# Reading an antibody interface on a phage chaperone-like protein

The target is a phage tail assembly chaperone-like domain-containing protein from Vibrionaceae, possibly a single domain of it.

Target sequence: MMEQNFNYGRPESEIIRDIEWESIRTQRDARLKATDFVIIQSQETGQIIPEKWKIYRQSLRDIPQTYDNPDDIVWPTKPTI

The binder is an antibody Fv, made of heavy and light variable domains.

Starting design: VH: EVQLQQSGTVLARPGASVKMSCEASGYTFTSLTMHWLKKRPGQGLEWIGTISLFSGYTSYNQRFKGKAKLTAVTSTSTAYMELSSLTNEDSAVYYCTRLPLPPKRGGKVSYWGQGTTLTVSS VL: DIQMTQTTSSLSASLGDRVTISCRASQDISNYLTWYQQKPDGTVKLLIYYSDRLKSGVPSRFSGSGSGTDYSLTISNLEQEDVANYFCQQGYSYPLTFGGGTKLEIK

The predicted pose of the binder on its target:
Amino acid sequence: MMEQNFNYGRPESEIIRDIEWESIRTQRDARLKATDFVIIQSQETGQIIPEKWKIYRQSLRDIPQTYDNPDDIVWPTKPTI
Amino acid sequence: EVQLQQSGTVLARPGASVKMSCEASGYTFTSLTMHWLKKRPGQGLEWIGTISLFSGYTSYNQRFKGKAKLTAVTSTSTAYMELSSLTNEDSAVYYCTRLPLPPKRGGKVSYWGQGTTLTVSS
Amino acid sequence: DIQMTQTTSSLSASLGDRVTISCRASQDISNYLTWYQQKPDGTVKLLIYYSDRLKSGVPSRFSGSGSGTDYSLTISNLEQEDVANYFCQQGYSYPLTFGGGTKLEIK
């Protein structure tokens, strides 16, 4: 019989916070995936990846370290070409 | 411009069930957690429960277990509350809300629906 | 459950006055206290979070204070637009609970 984690003994605030961070990571990963083509195109053409795209992607990756509370997140603005 | 738009006034008879809705539009938060509150005249707000629009996780105030059922449709950013076995004690204004997250200092976000009035009478 | 008590249910004051609205918790809530303003048209705004932090866009004449079980909202230099119901909410533990509210009127 497989035992499951049912969150017994965890405060509700901790459970809700974890669920909200899971949503944020899912949204962050979707935004990163939407820009992967820029990285691949730059490497295939031999051109330098534009700095604005590197900064944007790094800002996305840093969201879980930058914010303590999901309510405070300000999503970085996607660059234009 | 975040808006929580609730469904309209409901008139119901004792013993019936009602299902009301709350649709989030405009700017969508990253958390997608909504709360439901009850307000009777002359009384303070009561917390009914919460639902995650992301995962469907629910948590209920013990006083409302068996009375209220929370559901959600993530694709339309809509939460629902069903109230069953209605009595006149269920006559109230019901709010859907985004309330500050309890565990952290930065829980500064709040959005409130306009309320749904339920009247239960013979 | 943590009970939140606002002993003053209504309050009447004059323009320019300073008023203080109290909120007491039945146990220590570690500053996880939020103050709300509900206008007569039914709209609700968050004023103060974490006991004493003013939300961006809220006039500085609003302030919060307190710790442990005893918390206060102070409104200085009252204006006509401050006519509203003010209520507190603890965010320390579930179930989330609210004060009964204090209705403020201007004479």
């Amino acid at each position: 019989m497989m035992e499951q984690n049912f969150n017994y003994g965890r405060p509700e605030s901790e459970i809700i916070r974890d669920i909200e961070w899971e949503s944020i990571r899912t949204q962050r990963d979707a935004r990163l995936k939407a820009t992967d083509f820029v990285i691949i195109q730059s490497q295939e053409t031999g051109q330098i990846i534009p700095e604005k795209w590197k900064i944007y992607r790094q800002s996305l990756r840093d969201i879980p370290q930058t914010y303590d509370n999901p309510d405070d997140i300000v999503w970085p603005t996607k660059p234009t070409i | 411009e975040v808006q929580l738009q609730q469904s309209g006034t409901v008139l119901a008879r004792p013993g019936a069930s009602v299902k009301m809705s709350c649709e989030a539009s405009g700017y969508t938060f990253t958390s997608l957690t909504m709360h439901w509150l009850k307000k009777r005249p002359g009384q303070g707000l009561e917390w009914i429960g919460t639902i995650s629009l992301f995962s469907g996780y629910t948590s209920y105030n013990q006083r409302f277990k068996g009375k209220a059922k929370l559901t959600a449709v993530t694709s339309t950013s809509t939460a629902y509350m069903e109230l069953s076995s209605l009595t006149n004690e269920d006559s109230a204004v019901y709010y859907c809300t985004r309330l500050p997250l309890p565990p952290k200092r930065g829980g500064k976000v709040s959005y409130w629906g306009q309320g749904t009035t339920l009247t239960v009478s013979s | 459950d943590i009970q939140m008590t606002q002993t003053t249910s209504s309050l009447s004051a004059s323009l320019g006055d300073r008023v203080t609205i109290s909120c007491r918790a039945s146990q220590d809530i570690s500053n996880y206290l939020t103050w709300y303003q509900q206008k007569p048209d039914g709209t609700v705004k968050l004023l103060i979070y974490y006991s004493d932090r003013l939300k961006s866009g809220v006039p500085s004449r609003f302030s919060g204070s307190g710790s442990g079980t005893d918390y206060s909202l102070t409104i200085s230099n009252l204006e006509q637009e401050d006519v509203a119901n003010y209520f507190c909410q603890q965010g320390y533990s579930y179930p989330l609970t609210f004060g009964g509210g204090t209705k403020l009127e201007i004479k």

The site combines a helical stretch, E12 to Q27, with a patch from D68 to W75. It is rich in acidic residues but also offers nonpolar ones, including I15, I16, I19 and I24.

Binder residues carry H: for the heavy chain or L: for the light chain, and target residues have no prefix. Numbering is sequential along each chain, rather than following an antibody scheme. All structures and binding effects here are model predictions, and experiments might show otherwise.

## H:Y57H, H:V109S and L:Y94V

In the starting design, H:Y57 of CDR-H2 hydrogen-bonds to E12 and rests against I15 and I19. H:V109 of CDR-H3 contacts D71, and L:Y94 of CDR-L3 covers E12, S13 and I16. The predicted effect of replacing all three is strongly unfavorable for binding. The candidate cannot be placed reliably on the target. Each replacement is smaller, so lost contact surface is a plausible cause.

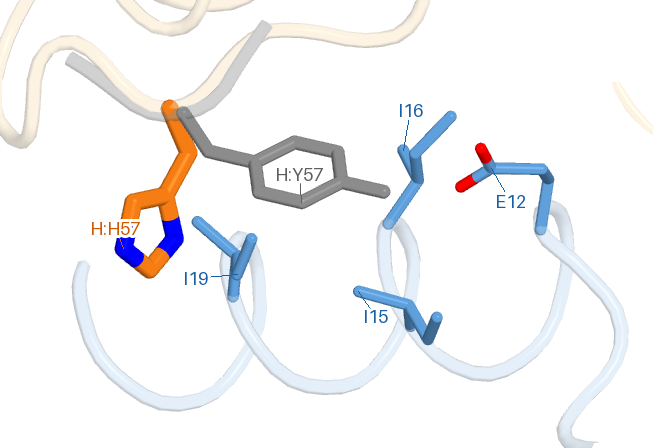
H:Y57H near E12, I15, I16 and I19, overlaid on the earlier pose, with the old side chain gray, the new one orange and target residues blue. Only one of the repeated predictions is pictured each time, with dashes for its possible hydrogen bonds; a bond that most other predictions lack is treated as absent in the text.

## H:Y57E

Here only the tyrosine facing E12, I15 and I19 changes. Placed in the best design so far, H:Y57E shifts predicted binding sharply for the worse, leaving no dependable pose. Tyrosine offers a ring to the isoleucines and a hydroxyl to the carboxylate. Glutamate offers neither and probably repels E12.

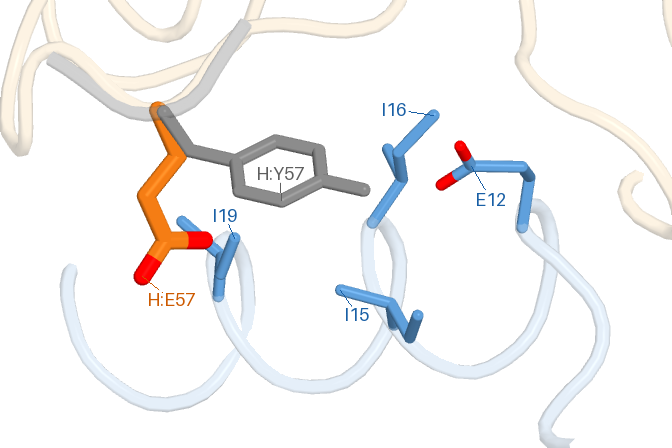
H:Y57E beside E12, I15, I16 and I19, overlaid on the earlier pose.

## H:S31F, H:F54L and H:P100R

H:S31 of CDR-H1 grazes E20, S23 and D71, H:F54 of CDR-H2 lies against E22, S23 and T26, and H:P100 of CDR-H3 brushes D71. When these mutations are introduced, the modelled complex is far weaker and its arrangement uncertain. Losing the aromatic ring or the loop-stiffening proline could be responsible, but the effects cannot be separated.

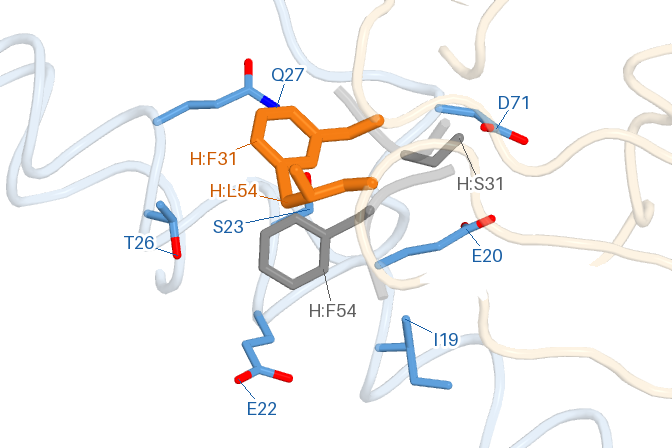
H:F54L and H:S31F with E20, E22, S23, T26 and D71, overlaid on the earlier pose.

## H:S55I and H:K108R

H:S55 of CDR-H2 just reaches I19, while H:K108 of CDR-H3 forms a salt bridge with D72. The computed effect on binding is very unfavorable, and no credible pose emerges. Arginine keeps the charge and isoleucine seems a natural partner for I19, so the earlier contacts do not explain this.

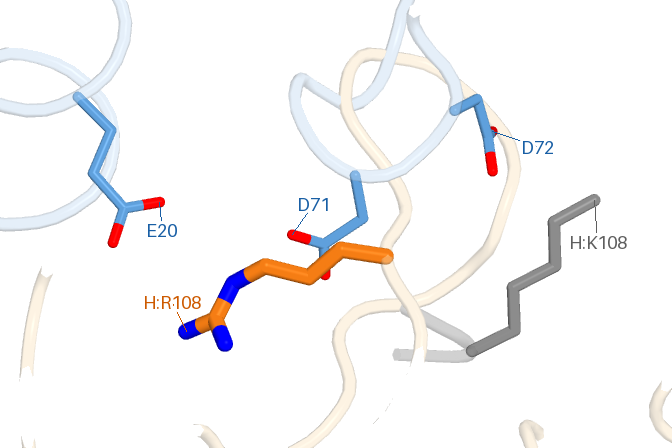
H:K108R near E20, D71 and D72, overlaid on the earlier pose.

## H:F54W, H:Y57D and L:Y94W

These three aromatics line the target helix: H:F54 at E22, S23 and T26, H:Y57 at E12, I15 and I19, and L:Y94 at E12, S13 and I16. The mutations together move predicted binding far in the unfavorable direction, without a trustworthy pose. Aspartate probably shares the drawbacks of H:Y57E, so we learn little about either tryptophan.

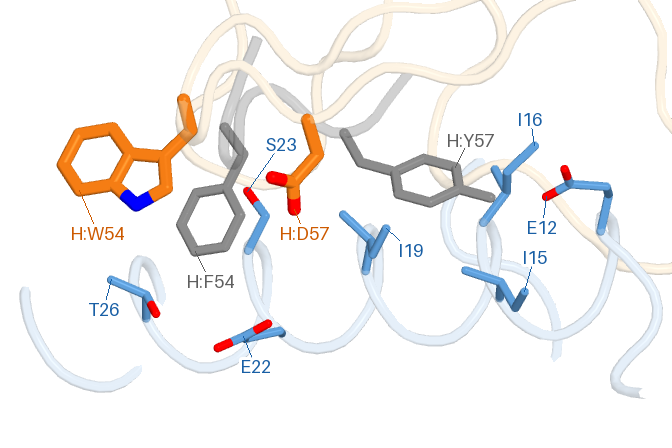
H:F54W and H:Y57D along E12, I15, I19, E22, S23 and T26, overlaid on the earlier pose.

## H:Y27L and H:S52F

H:Y27 of CDR-H1 skims W75, and H:S52 of CDR-H2 skims I19. With both mutations, the complex is predicted to be much weaker, and its geometry is unresolved. Phenylalanine may not fit where serine sits, or removing the tyrosine may unsettle CDR-H1.

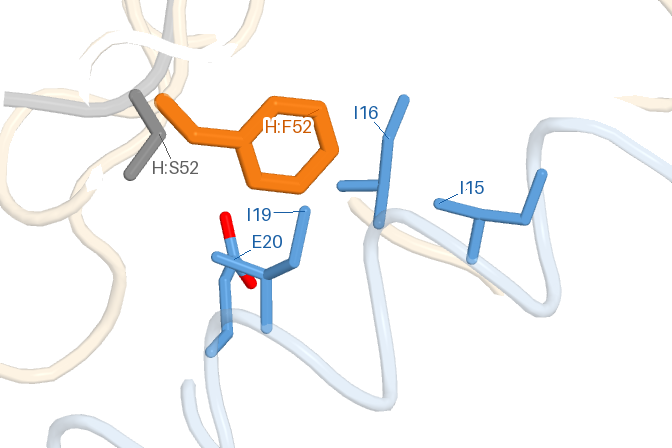
H:S52F near I15, I16, I19 and E20, overlaid on the earlier pose.

## H:S31Q, H:T33S and H:G107I

H:S31 lightly contacts E20, S23 and D71, and nearby H:T33 hydrogen-bonds to E20. H:G107 of CDR-H3 passes close to N69 and D71. The modelled effect is heavily unfavorable for binding, with no convincing placement. Serine retains a hydroxyl, whereas isoleucine restricts the backbone far more than glycine does, making H:G107I one suspect.

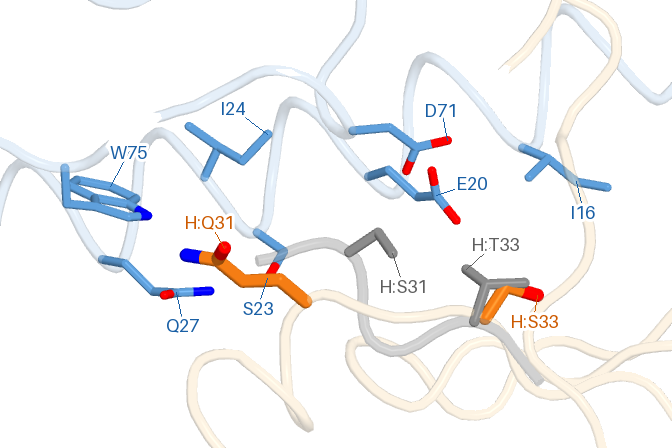
H:S31Q and H:T33S near E20, S23 and D71, overlaid on the earlier pose.

## H:P103Y

H:P103 of CDR-H3 rests against R17. Added to the best design so far, still the starting one, H:P103Y shifts predicted binding favorably and is carried forward. The tyrosine keeps R17 and also reaches D68, N69 and P70, while the backbone of H:P102 gains a hydrogen bond to R17. The long ring probably helps by spanning both parts of the site.

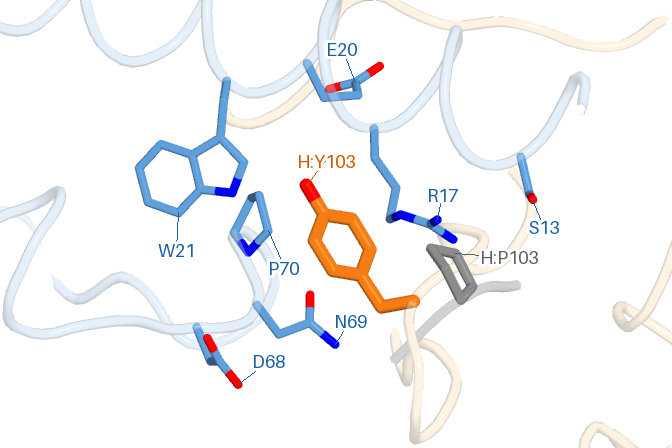
H:P103Y among R17, D68, N69 and P70.

## H:S31F, H:L101I and H:P102E

H:S31 and the CDR-H3 residue H:L101 now only graze E20. H:P102 contacts S13 and makes its backbone bond to R17. When these mutations are introduced, the computed complex is tighter, and all three are kept.

H:I101 sits against E20, N69 and D71, with backbone hydrogen bonds to N69 and D71, while H:F31 and H:E102 make no lasting contact. H:Y103 leaves P70 but gains a backbone bond to N69, H:V109 gains one to D71, and H:K104 forms a salt bridge with D68. CDR-H3 appears to fit the acidic patch better, though no single mutation can be credited.

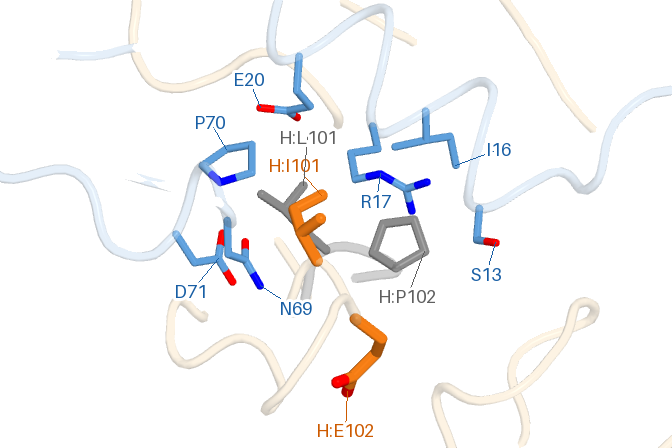
H:L101I and H:P102E with S13, R17, E20, N69 and D71.

## H:L32F

H:L32 of CDR-H1 makes glancing contact with E20 and S23. The predicted effect of phenylalanine here is unfavorable for binding, so it is set aside. The ring only brushes E20 and D71. H:T33 gains contact with E20 and H:E102 bonds to S13 and R17, but H:I101 loses its hold on E20 and N69. The larger residue may disturb CDR-H3 without gaining a good seat itself.

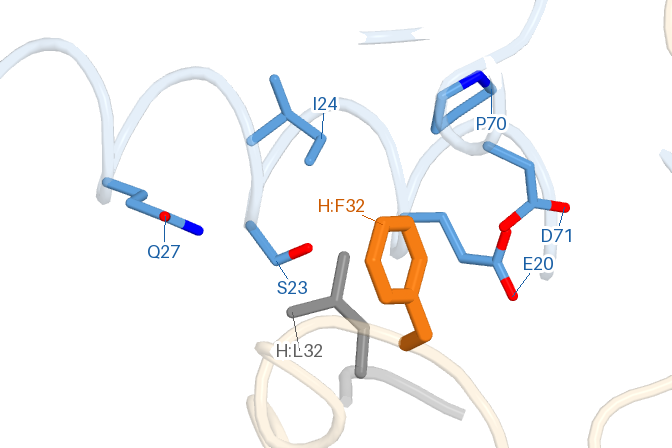
H:L32F near E20, S23 and D71.

## H:S52N, H:I101L and H:Y103P

H:S52 grazes I19, and H:I101 engages E20, N69 and D71. H:Y103 contacts R17 and D68 and bonds to N69 through its backbone. In the best design so far, these mutations, two of them reversions, shift modelled binding steeply downward.

H:N52 settles against I19, and contacts appear at I16 and R17. However, H:L101 keeps only E20, H:P103 has no stable contact, H:K104 releases D68 and H:F54 leaves E22. The loosened grip on the acidic patch probably outweighs the gains.

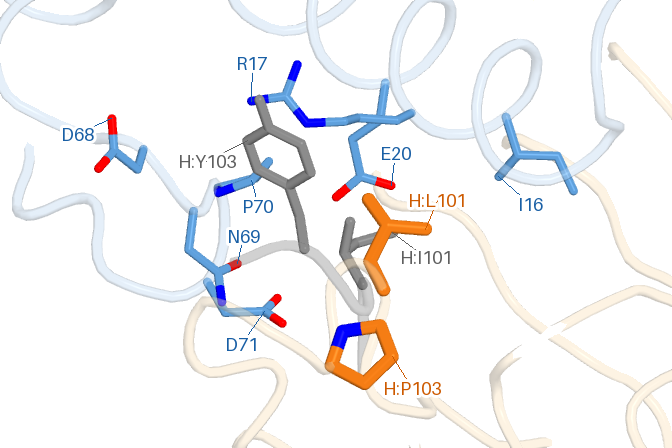
H:I101L and H:Y103P with R17, E20, D68, N69 and D71.

## H:L32F and H:L53S

H:L32 again grazes E20 and S23, while H:L53 of CDR-H2 has no consistent target contact. When both are mutated, the predicted complex is tighter, and this candidate becomes the best design so far.

The pose shifts. H:F32 lies against P70 and D71, H:F31 meets S23 and I24, and the backbone of H:T30 bonds to S23. In exchange, H:R98 loses its salt bridge to E20, H:I101 leaves E20 and H:S59 loses some contact with E12. Since H:L32F alone lowers predicted binding, H:L53S makes the difference here. The serine stays clear of the target, so it may act by giving CDR-H1 room to move.

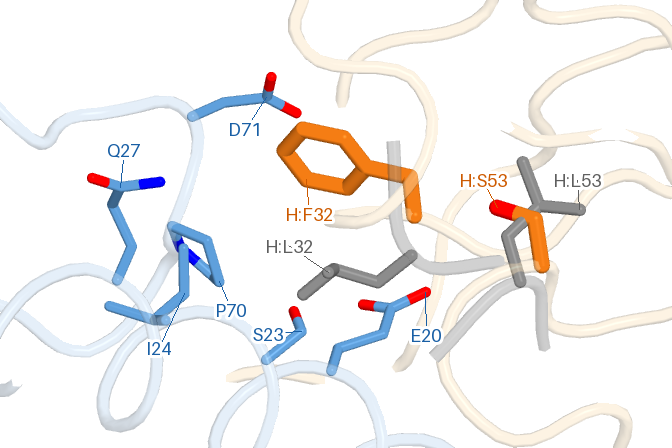
H:L32F and H:L53S with S23, I24, P70 and D71.

## L:G91N

L:G91 of CDR-L3 just reaches S13. The computed effect of asparagine is unfavorable for binding, even though its backbone bonds to the backbone of E12 and H:F32 gains contact with E20. The contacts do not explain the loss, but replacing glycine may strain the loop.

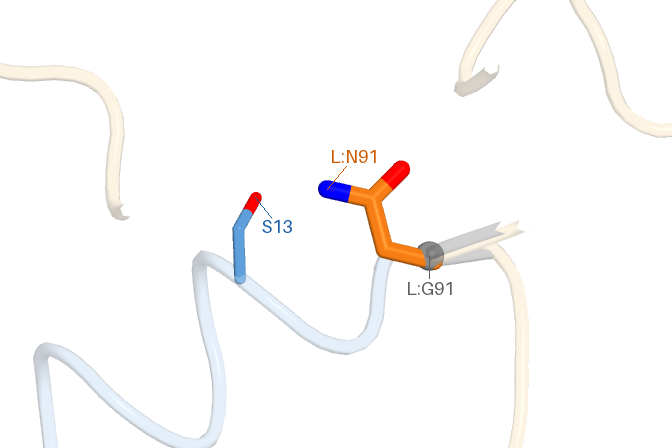
L:G91N near S13, with the old binder overlaid on the new pose.

## H:F31M and H:E102I

H:F31 now covers S23, I24, Q27 and W75, and the backbone of H:E102 bonds to R17. Placed in the best design so far, the pair shifts predicted binding very unfavorably. Methionine keeps Q27 and W75 and makes a backbone bond to S23, but gives up I24. H:I102 contacts S13 and lacks the R17 bond. Losing either the broad ring or the acid near R17 could matter.

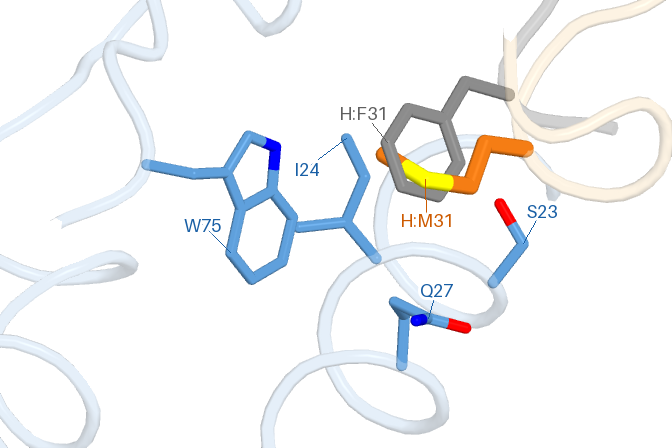
H:F31M against S23, I24, Q27 and W75.

## H:F54Q and H:Y103M

H:F54 lies along E22, S23 and T26. H:Y103 spans R17, D68, N69 and P70 and hydrogen-bonds to E20. With these mutations, the modelled complex is far weaker and has no reliable pose. Both flat rings give way to flexible chains, which probably fit less snugly, though their separate costs are unknown.

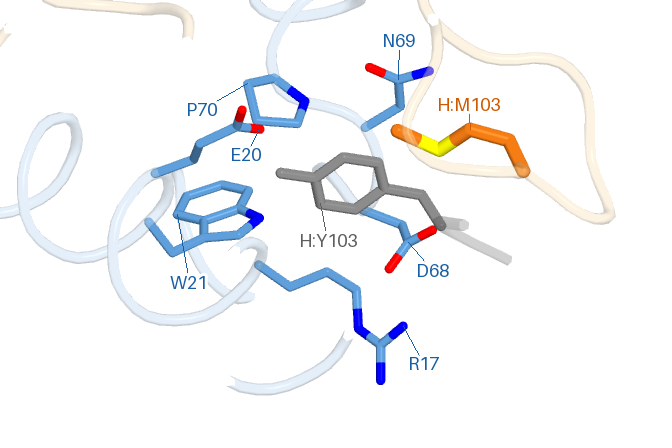
H:Y103M near R17, E20, D68, N69 and P70, overlaid on the earlier pose.

## What the target asks of a binder

The best design overall carries H:S31F, H:L32F, H:L53S, H:L101I, H:P102E and H:P103Y. Its predicted binding is far better than the starting design's, and its interface is modelled with confidence.

Final design: VH: EVQLQQSGTVLARPGASVKMSCEASGYTFTFFTMHWLKKRPGQGLEWIGTISSFSGYTSYNQRFKGKAKLTAVTSTSTAYMELSSLTNEDSAVYYCTRLPIEYKRGGKVSYWGQGTTLTVSS VL: DIQMTQTTSSLSASLGDRVTISCRASQDISNYLTWYQQKPDGTVKLLIYYSDRLKSGVPSRFSGSGSGTDYSLTISNLEQEDVANYFCQQGYSYPLTFGGGTKLEIK

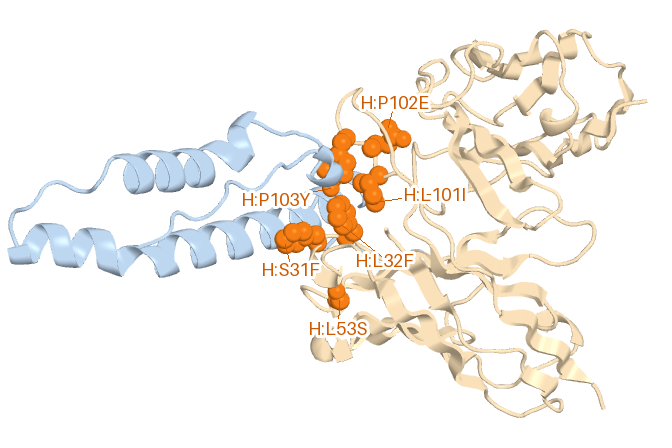
The final complex, with the target pale blue, the binder pale orange and side chains that differ from the start as orange spheres.

The predictions favor aromatic side chains across this site. The clearest cases, each tested alone, are H:Y57, which pairs a hydroxyl for E12 with a ring for I15 and I19, and H:Y103, which links R17 and E20 to the D68–P70 stretch. H:F31 at I24 and W75, H:F54 at S23 and T26, and L:Y94 at S13 and I16 fit the pattern, though they change only alongside other mutations. H:F32 at P70 and D71 is favored in combination with the small H:S53.

Around these rings, the best model places hydrogen-bond donors and a positive charge against the target's acids: H:T33 at E20, H:S59 at E12 and H:R98 at D71. CDR-H3 adds nonpolar contact through H:I101 at I16 and H:V109 at D71, and backbone bonds to R17, D68 and N69.

The predictions argue against an acid at heavy position 57, against trading interface rings for smaller or more flexible side chains, and against asparagine at L:G91. They also caution against adding bulk merely because a residue lies near the target, since a new contact may cost the neighboring loops their fit.